# Reading the interface between a minibinder and a bacterial VOC domain protein

The starting design was a 71-residue minibinder that laid two helices across a phenylalanine-rich patch of strands and loops on a bacterial VOC domain-containing protein.

Target sequence: MIHHISISVRNPQHVAEVLAEVLNGQAFPFFPHPGSYMVFPFDEYGTGIEVYPLKTQLMPGEGDNQCTFAENASSSGFTATHAAISVSSSQEKIELIGKREGWRVLRCNRDSFFDVMEFWLENTVMLELLTPEMSAQYLAVTQPENLKKAFN

Starting binder: SEEKYTAEEVRQMAEQNVSRFQQALEKRREKVTSDEDRERWARMAAGYARYFAFMEQAYRQLIERLEKAEQ

Co-folded model of the target and the binder:
């Protein structure tokens, strides 16, 4: 279970507000790192998405110290790091939001097991959104009894 | 990045955040119709309240640093 993730984007407030819309949640300024935002979906797992300015990097702390923040002016924003996230929004709502923002949105089938919505924040950072139907499909495929059938 | 904000601006944002957070929890509580859903809402609210308290402490620490710098 993933309890929170962070992303870095060009327009943190705007991206956080759009994510809140997709997640039926709320965005708040995040003052552990000023200029960042926290998105709460208000689920039963305490999930959060931290949205940082594009230049933000986490760096290892020295010895036993916690991580620190640094800035990297050269960041392109493209990254392999992403997550699959269950959302309450329908495919149609997600597509309309993407069109409104000018962001790429694509329904993709992953190896015939389940579908995701590739949702490209600012056409740079990708999240895989699972609509209620896609989340149900994902959970059904990953049930222990179905895994036994698949491997027997 | 801290230097972009005055202590008063952070204080106003922090007050608005508390209000918006409480309203978001209450809005979702108003949709609860069963005892089972009430228990789920209560666990959700308690978890997010702890996370929000961490954020509030960061607001206070930032305000204190900014007030010191403005003196």
């Amino acid at each position: 279970m993933i309890h929170h993730i962070s992303i870095s984007v060009r327009n943190p407030q705007h991206v956080a507000e759009v994510l809140a819309e997709v997640l039926n949640g709320q965005a708040f300024p995040f003052f552990p790192h000023p200029g960042s935002y926290m998105v709460f979906p208000f689920d039963e797992y305490g999930t959060g998405i931290e949205v940082y300015p594009l230049k933000t990097q986490l760096m290892p702390g020295e010895g036993d110290n916690q991580c620190t923040f640094a800035e990297n002016a050269s960041s392109s924003g493209f990254t392999a790091t992403h997550a699959a996230i269950s959302v309450s929004s329908s495919q149609e709502k997600i597509e309309l939001i993407g069109k409104r923002e000018g962001w790429r949105v694509l329904r993709c089938n992953r190896d015939s097991f389940f579908d995701v919505m590739e949702f490209w924040l600012e056409n740079t950072v990708m999240l895989e959104l699972l609509t209620p139907e896609m989340s149900a499909q994902y959970l059904a495929v990953t049930q222990p009894e179905n895994l036994k059938k698949a491997f027997n | 990045s801290e230097e972009k904000y005055t202590a008063e601006e952070v204080r106003q944002m922090a007050e608005q955040n508390v209000s918006r957070f409480q309203q978001a929890l209450e809005k979702r509580r108003e949709k609860v119709t069963s005892d089972e859903d009430r228990e789920r809402w209560a666990r959700m609210a308690a978890g997010y309240a702890r996370y929000f308290a961490f954020m509030e402490q960061a607001y206070r620490q930032l305000i204190e640093r900014l007030e010191k710098a403005e003196q």

On helix 1, binder Phe21 sat against target Phe28, Phe40 and Phe42. On helix 2, binder Tyr48 reached into the target loop around Asp43, while Tyr59 lay beside target Phe31. All structures and binding changes here came from computer prediction, not from laboratory measurement. Each candidate was built from, and compared with, the best design so far, called the incumbent.

## Helix 1 and the middle of helix 2

The first candidate combined p.Ser1Tyr, p.Val10Leu and p.Leu25Val. Binder Ser1 had grazed target Pro34, Val10 had no stable partner, and Leu25 had rested on target Phe42. Predicted binding was weaker. Tyr1 met target Phe31 and hydrogen-bonded to Tyr37, and Val25 still reached Phe42, but binder Met13, Asn17 and Tyr59 lost contacts around target Pro29 and Phe31. Those losses may have outweighed the gains.

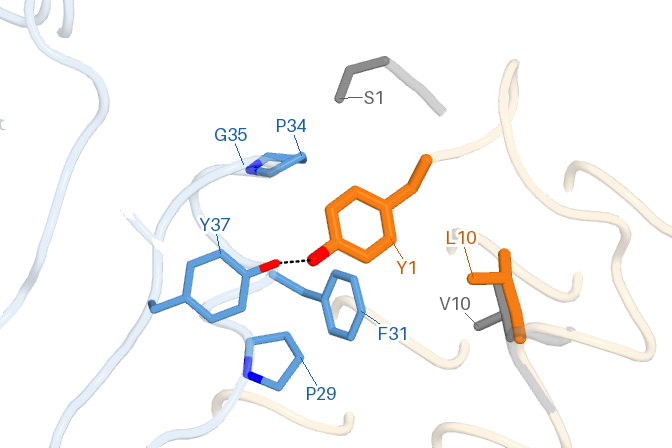
Replacements p.Ser1Tyr and p.Val10Leu near target Phe31, Pro34 and Tyr37, with the old binder laid onto the new pose, old side chains gray, new ones orange and target residues blue. The close-ups each come from a single predicted structure, whose polar contacts are dashed; the discussion ignores those that don't recur across predictions.

Next, p.Tyr51Val removed a ring that had touched target Met38 and Phe40. The replacement was predicted to be neutral and was not retained. Valine held only Phe40, suggesting that this position's contact with Met38 was dispensable.

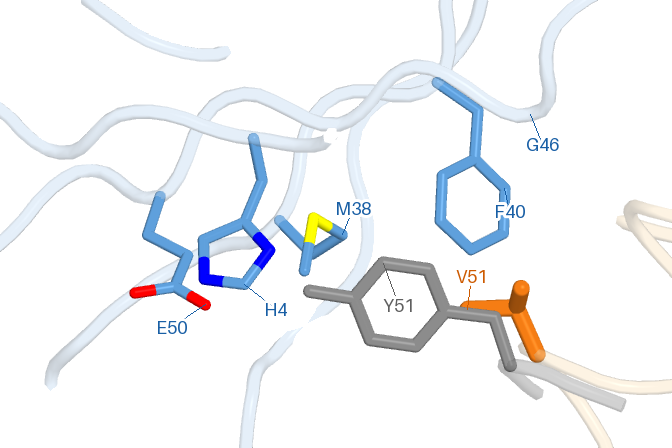
Replacement p.Tyr51Val beside target Met38 and Phe40.

With p.Leu25Pro, the leucine against target Phe42 became proline. The calculation strongly disfavored it, and no reliable bound arrangement emerged. Proline lacks the backbone hydrogen-bond donor that a helix needs, so it probably disrupted helix 1.

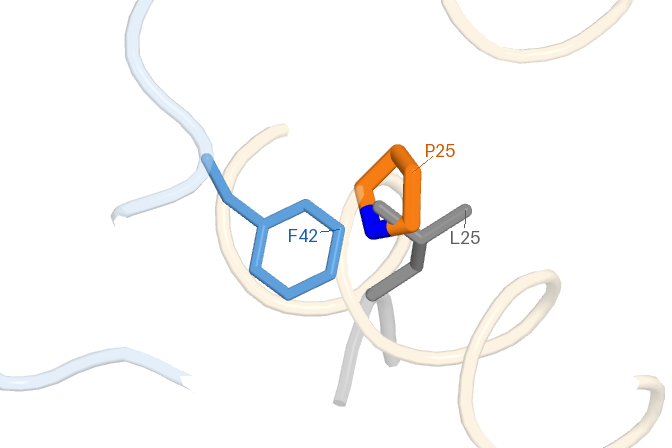
Replacement p.Leu25Pro with target Phe42.

Another candidate joined p.Ala14Lys, p.Gly47Ala and p.Tyr51Val. Of the old residues, only Tyr51 had steady partners, target Met38 and Phe40. Predicted binding was stronger, and this became the incumbent. Ala47 touched target Tyr45, Val51 kept Phe40, and binder Arg43 gained a salt bridge to target Glu44, while Lys14 made no lasting contact. Alanine may have both steadied the helix and filled a small gap, although its contribution was not isolated.

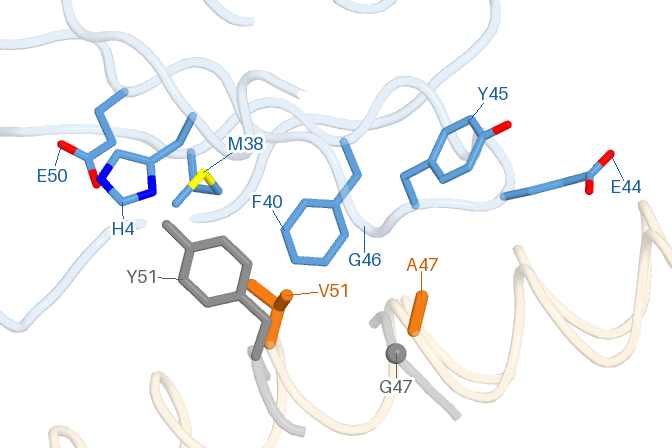
Replacements p.Tyr51Val and p.Gly47Ala near target Phe40, Glu44 and Tyr45.

## Around target Phe42 and its loop

The replacements p.Ala24Lys, p.Leu25Phe and p.Phe54His changed two residues against target Phe42 and, at position 54, one against target Pro32. By the model, this candidate was much less likely to bind. Lys24 met target Gln26 instead, Phe25 stayed on Phe42, and His54 had no regular partner. Crowding near Phe42 or the lost Pro32 contact could have contributed.

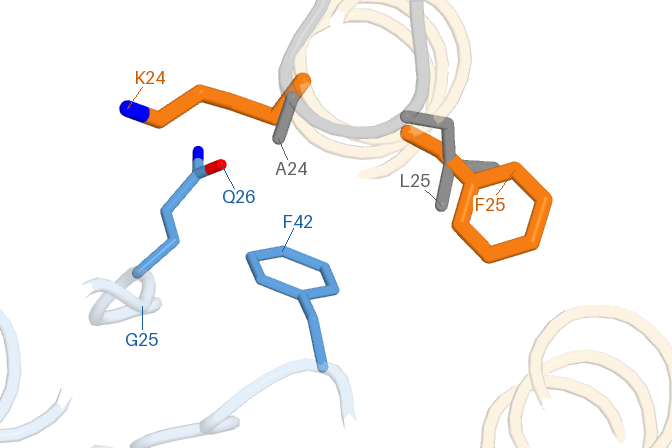
Replacements p.Ala24Lys and p.Leu25Phe beside target Gln26 and Phe42.

On its own, p.Ala24Gly removed a methyl group from against target Phe42. It was predicted to be tolerated, and the incumbent stayed. Glycine only brushed target Gln26, with which binder Arg20 traded packing for a backbone hydrogen bond. The methyl apparently mattered little.

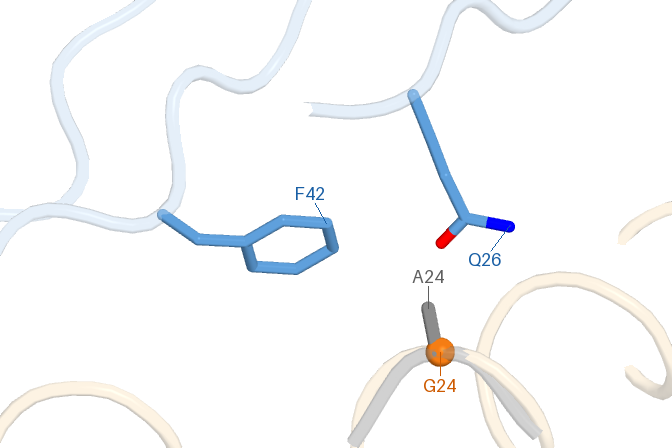
Replacement p.Ala24Gly with target Gln26 and Phe42.

Then came p.Met13Tyr, p.Tyr48Met and p.Tyr59Ile. Binder Met13 and Tyr59 had touched target Phe31, while Tyr48 had nestled against Phe40 and hydrogen-bonded to target Phe42, Asp43 and Thr47. The set was predicted to be deleterious. Both Phe31 contacts survived, but Met48 kept only nonpolar contact with Phe40 and Phe42. Losing the hydrogen bonds was a plausible cause, though the other replacements could have shared the blame.

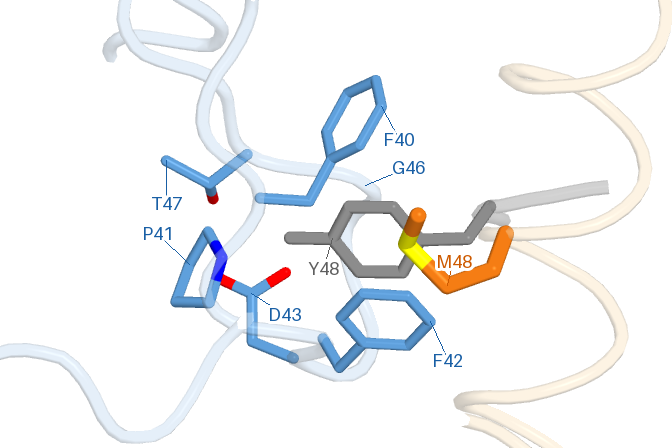
Replacement p.Tyr48Met among target Phe40, Phe42, Asp43 and Thr47.

The replacement p.Val51Lys put a long, charged side chain where valine had met target Phe40. Predicted binding was about the same, so valine remained. Lysine lay along Phe40 and hydrogen-bonded to the backbone of target Gly46. Tyrosine, valine and lysine all offered Phe40 some hydrocarbon, which may have been enough here.

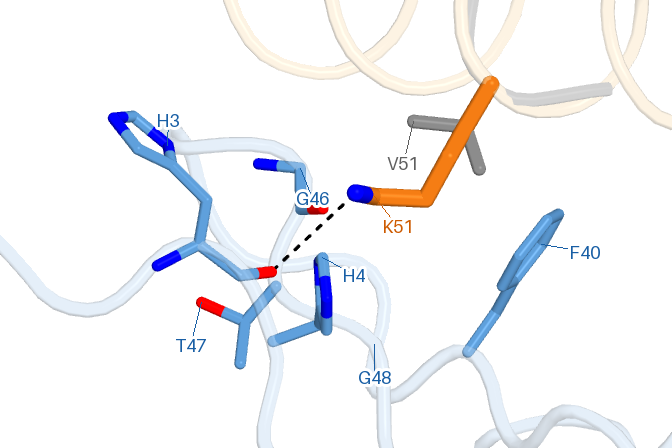
Replacement p.Val51Lys near target Phe40 and Gly46.

Binder Arg43, the salt-bridge partner of target Glu44, was changed by p.Arg43Asn. The calculation had no clear preference, and arginine stayed. Asparagine hydrogen-bonded to the same glutamate, so a neutral polar partner seemed sufficient.

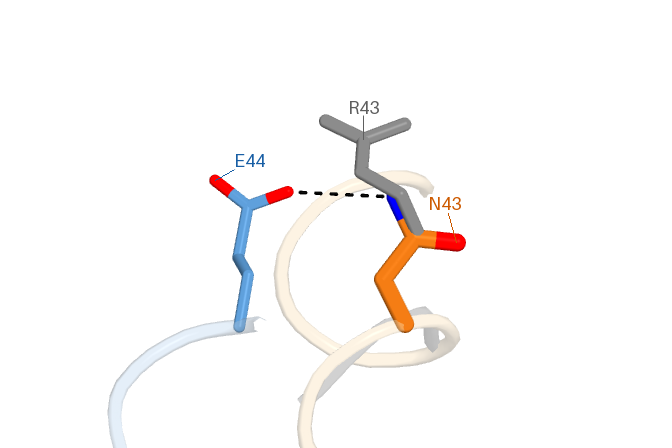
Replacement p.Arg43Asn beside target Glu44.

With p.Leu25Gly, a side chain leaning on target Phe42 was removed entirely. This was predicted to be damaging. Glycine made no stable contact, and binder Arg20, Phe21 and Met55 lost packing against target Gln26, Phe40 and Phe30, respectively. Leucine probably helped seat the whole binder through both its fit and its preference for helices.

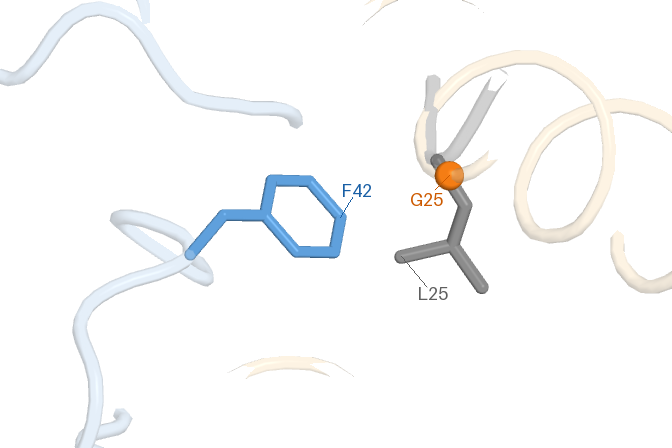
Replacement p.Leu25Gly with target Phe42.

## Along the target's Phe28 strand

One candidate carried p.Arg20Tyr, p.Phe21His and p.Met44Glu. Arg20 had touched target Gln26 and Phe28 and hydrogen-bonded to the Ala27 backbone, Phe21 had occupied the phenylalanine cluster, and Met44 had met target Phe42 and Asp43. Predicted binding was far weaker, and the model could not place the binder with confidence. A polar ring in the cluster and a negative charge beside Asp43 were both possible culprits.

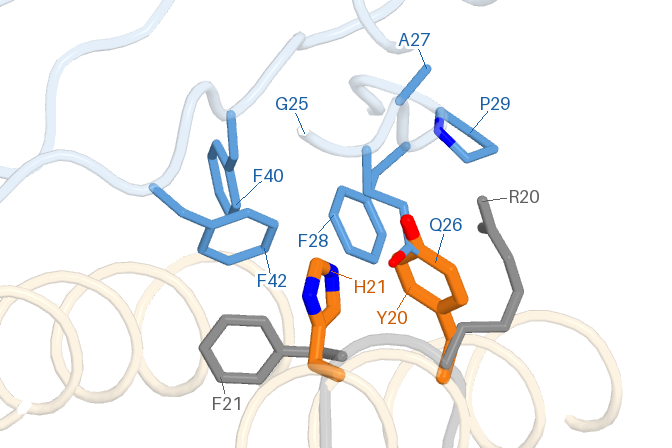
Replacements p.Arg20Tyr and p.Phe21His, laid onto the earlier design's pose, near target Ala27, Phe28, Phe40 and Phe42.

The combination of p.Arg20Phe, p.Phe52His and p.Tyr59His altered the same arginine, a ring against target Phe28 and Phe40, and another against target Phe31. It was disfavored by the calculation. Phe20 merely skimmed target Gln26 and Phe28, His52 had no steady partner, and His59 kept Phe31. The cost may have come from the missing backbone hydrogen bond, the reduced aromatic packing, or both.

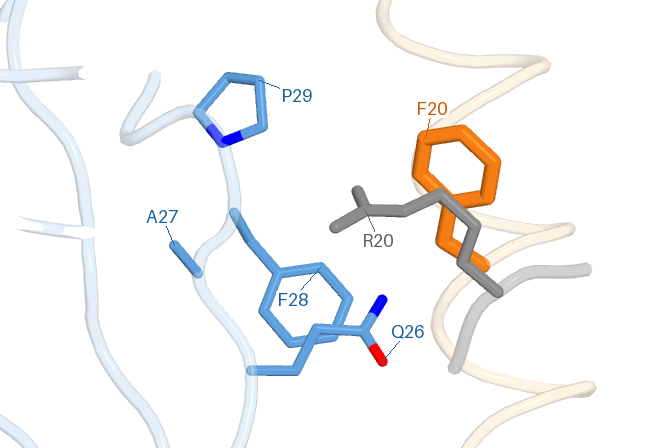
Replacement p.Arg20Phe beside target Gln26, Ala27 and Phe28.

Alone, p.Phe21Asp exchanged the ring among target Phe28, Phe40 and Phe42 for a short carboxylate. It was predicted to be severely deleterious, leaving no trustworthy pose. Burying a charge among hydrophobic rings strips away its water without compensation, which likely added to the cost of the lost packing.

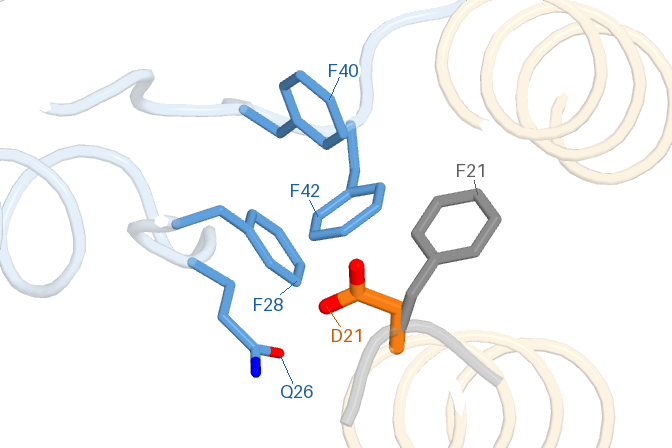
Replacement p.Phe21Asp, laid onto the earlier design's pose, among target Phe28, Phe40 and Phe42.

## The target's Phe31 loop and the polar contacts

The next candidate brought together p.Arg28His, p.Phe54His and p.Ala58Leu. Binder Arg28 had hydrogen-bonded to the backbone of target Asn24 and touched Phe42; Phe54 had met target Pro32, and Ala58 both Phe31 and Pro32. By the model, binding became less likely. His28 kept Phe42 without the hydrogen bond, His54 disengaged, and Leu58 touched target Phe30 and Pro32. Binder Phe21 and Leu25 also lost contacts, hinting that helix 1 sat less snugly.

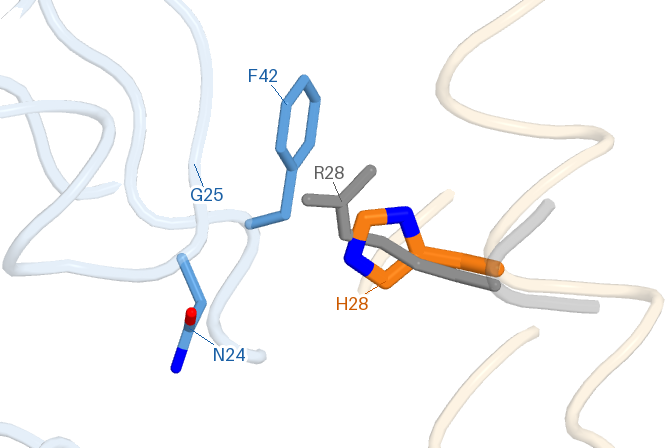
Replacement p.Arg28His near target Asn24 and Phe42.

With p.Tyr59Gly, a ring resting on target Phe31 was deleted. The replacement was predicted to be advantageous and was carried into a new incumbent. Glycine itself only grazed Phe31 and Pro32, but binder Tyr5, Met13 and Lys14 gained contacts with target Pro34, Pro29 and Phe31, respectively. Removing bulk may have let this loop settle closer, an opening that the earlier isoleucine and histidine would not have offered.

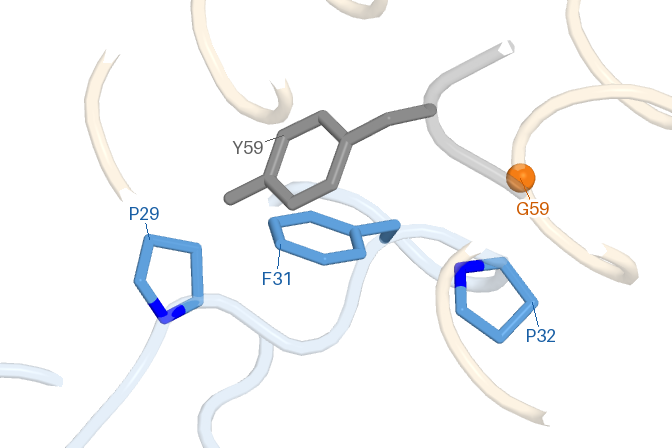
Replacement p.Tyr59Gly beside target Pro29, Phe31 and Pro32.

On that background came p.Lys27Glu, p.Tyr48Asn and p.Met55Ile. Lys27 had no steady partner, Tyr48 had its hydrogen bonds around target Asp43, and Met55 had touched target Phe30, Phe31, Met38 and Phe40. The set was predicted to be neutral and was not adopted. Glu27 stayed free, Ile55 gave up only Phe31, and Asn48 kept Phe40, Phe42 and a hydrogen bond to the Asp43 backbone. That bond, which methionine had lacked, might explain the tolerance, as might new contacts elsewhere.

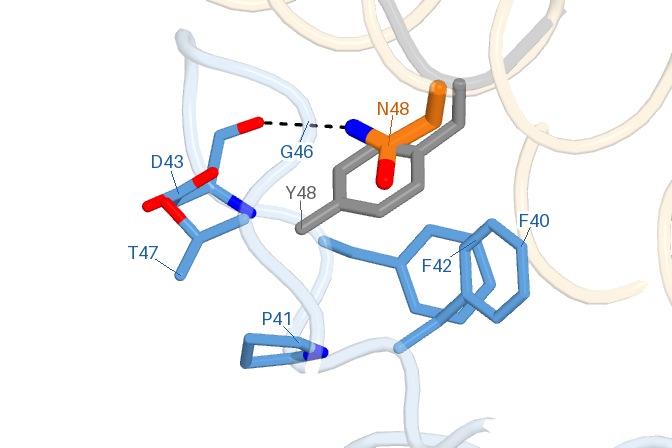
Replacement p.Tyr48Asn among target Phe40, Phe42 and Asp43.

The replacement p.Glu56Arg reversed the charge of a residue just within reach of target Phe31. Predicted binding was essentially unchanged, and glutamate stayed. Arginine lay against the ring, but this added contact apparently brought no net benefit.

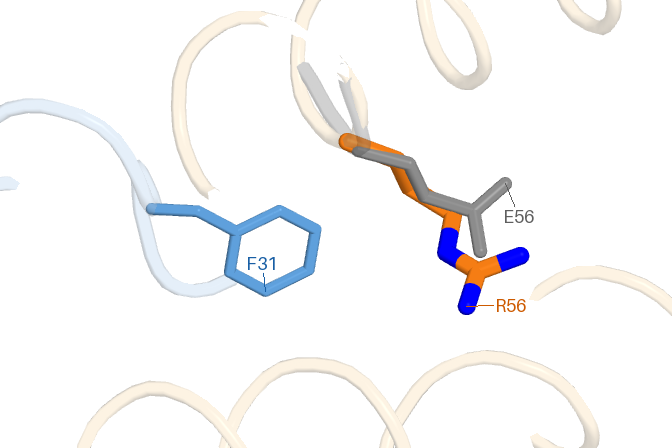
Replacement p.Glu56Arg with target Phe31.

In p.Arg20Ile, a branched hydrocarbon replaced the arginine that had touched target Phe28 and hydrogen-bonded to the Ala27 backbone. Predicted binding was weaker. Isoleucine contacted target Gln26 and Phe28 but made no such bond. As with phenylalanine there, nonpolar contact seemed a poor substitute for a polar link to the strand.

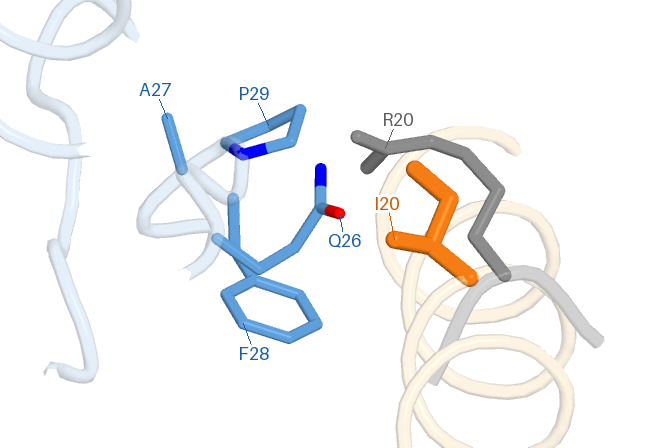
Replacement p.Arg20Ile near target Gln26, Ala27 and Phe28.

## The interface as a whole

The best design carried p.Ala14Lys, p.Gly47Ala, p.Tyr51Val and p.Tyr59Gly. Its predicted binding was far stronger than that of the start, and its interface was modelled with confidence.

Final binder: SEEKYTAEEVRQMKEQNVSRFQQALEKRREKVTSDEDRERWARMAAAYARVFAFMEQAGRQLIERLEKAEQ

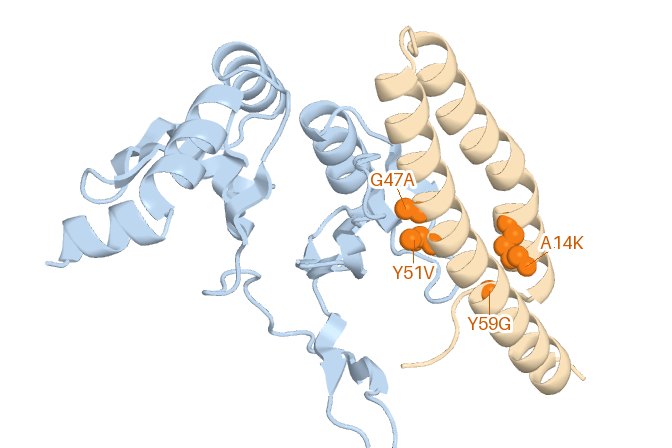
The final complex, with the target pale blue, the binder pale orange and side chains that differ from the start as orange spheres.

The predictions favored a hydrophobic center over target Phe28, Phe40 and Phe42, supplied by an aromatic ring at binder position 21 and leucine at 25. Beside it they favored hydrogen bonds to the target backbone, most clearly from Arg20. Evidence for keeping binder Arg28, Phe52, Phe54 and a hydrogen-bonding side chain at 48 came only from combined replacements, as did the gain with Lys14 and Ala47. At position 59, beside the target's Phe31 loop, glycine was preferred to tyrosine, while positions 24, 43, 51 and 56 tolerated the single replacements tried.

The changes to avoid, by the model, were a negative charge at binder position 21, proline or glycine at 25, and a nonpolar side chain in place of Arg20.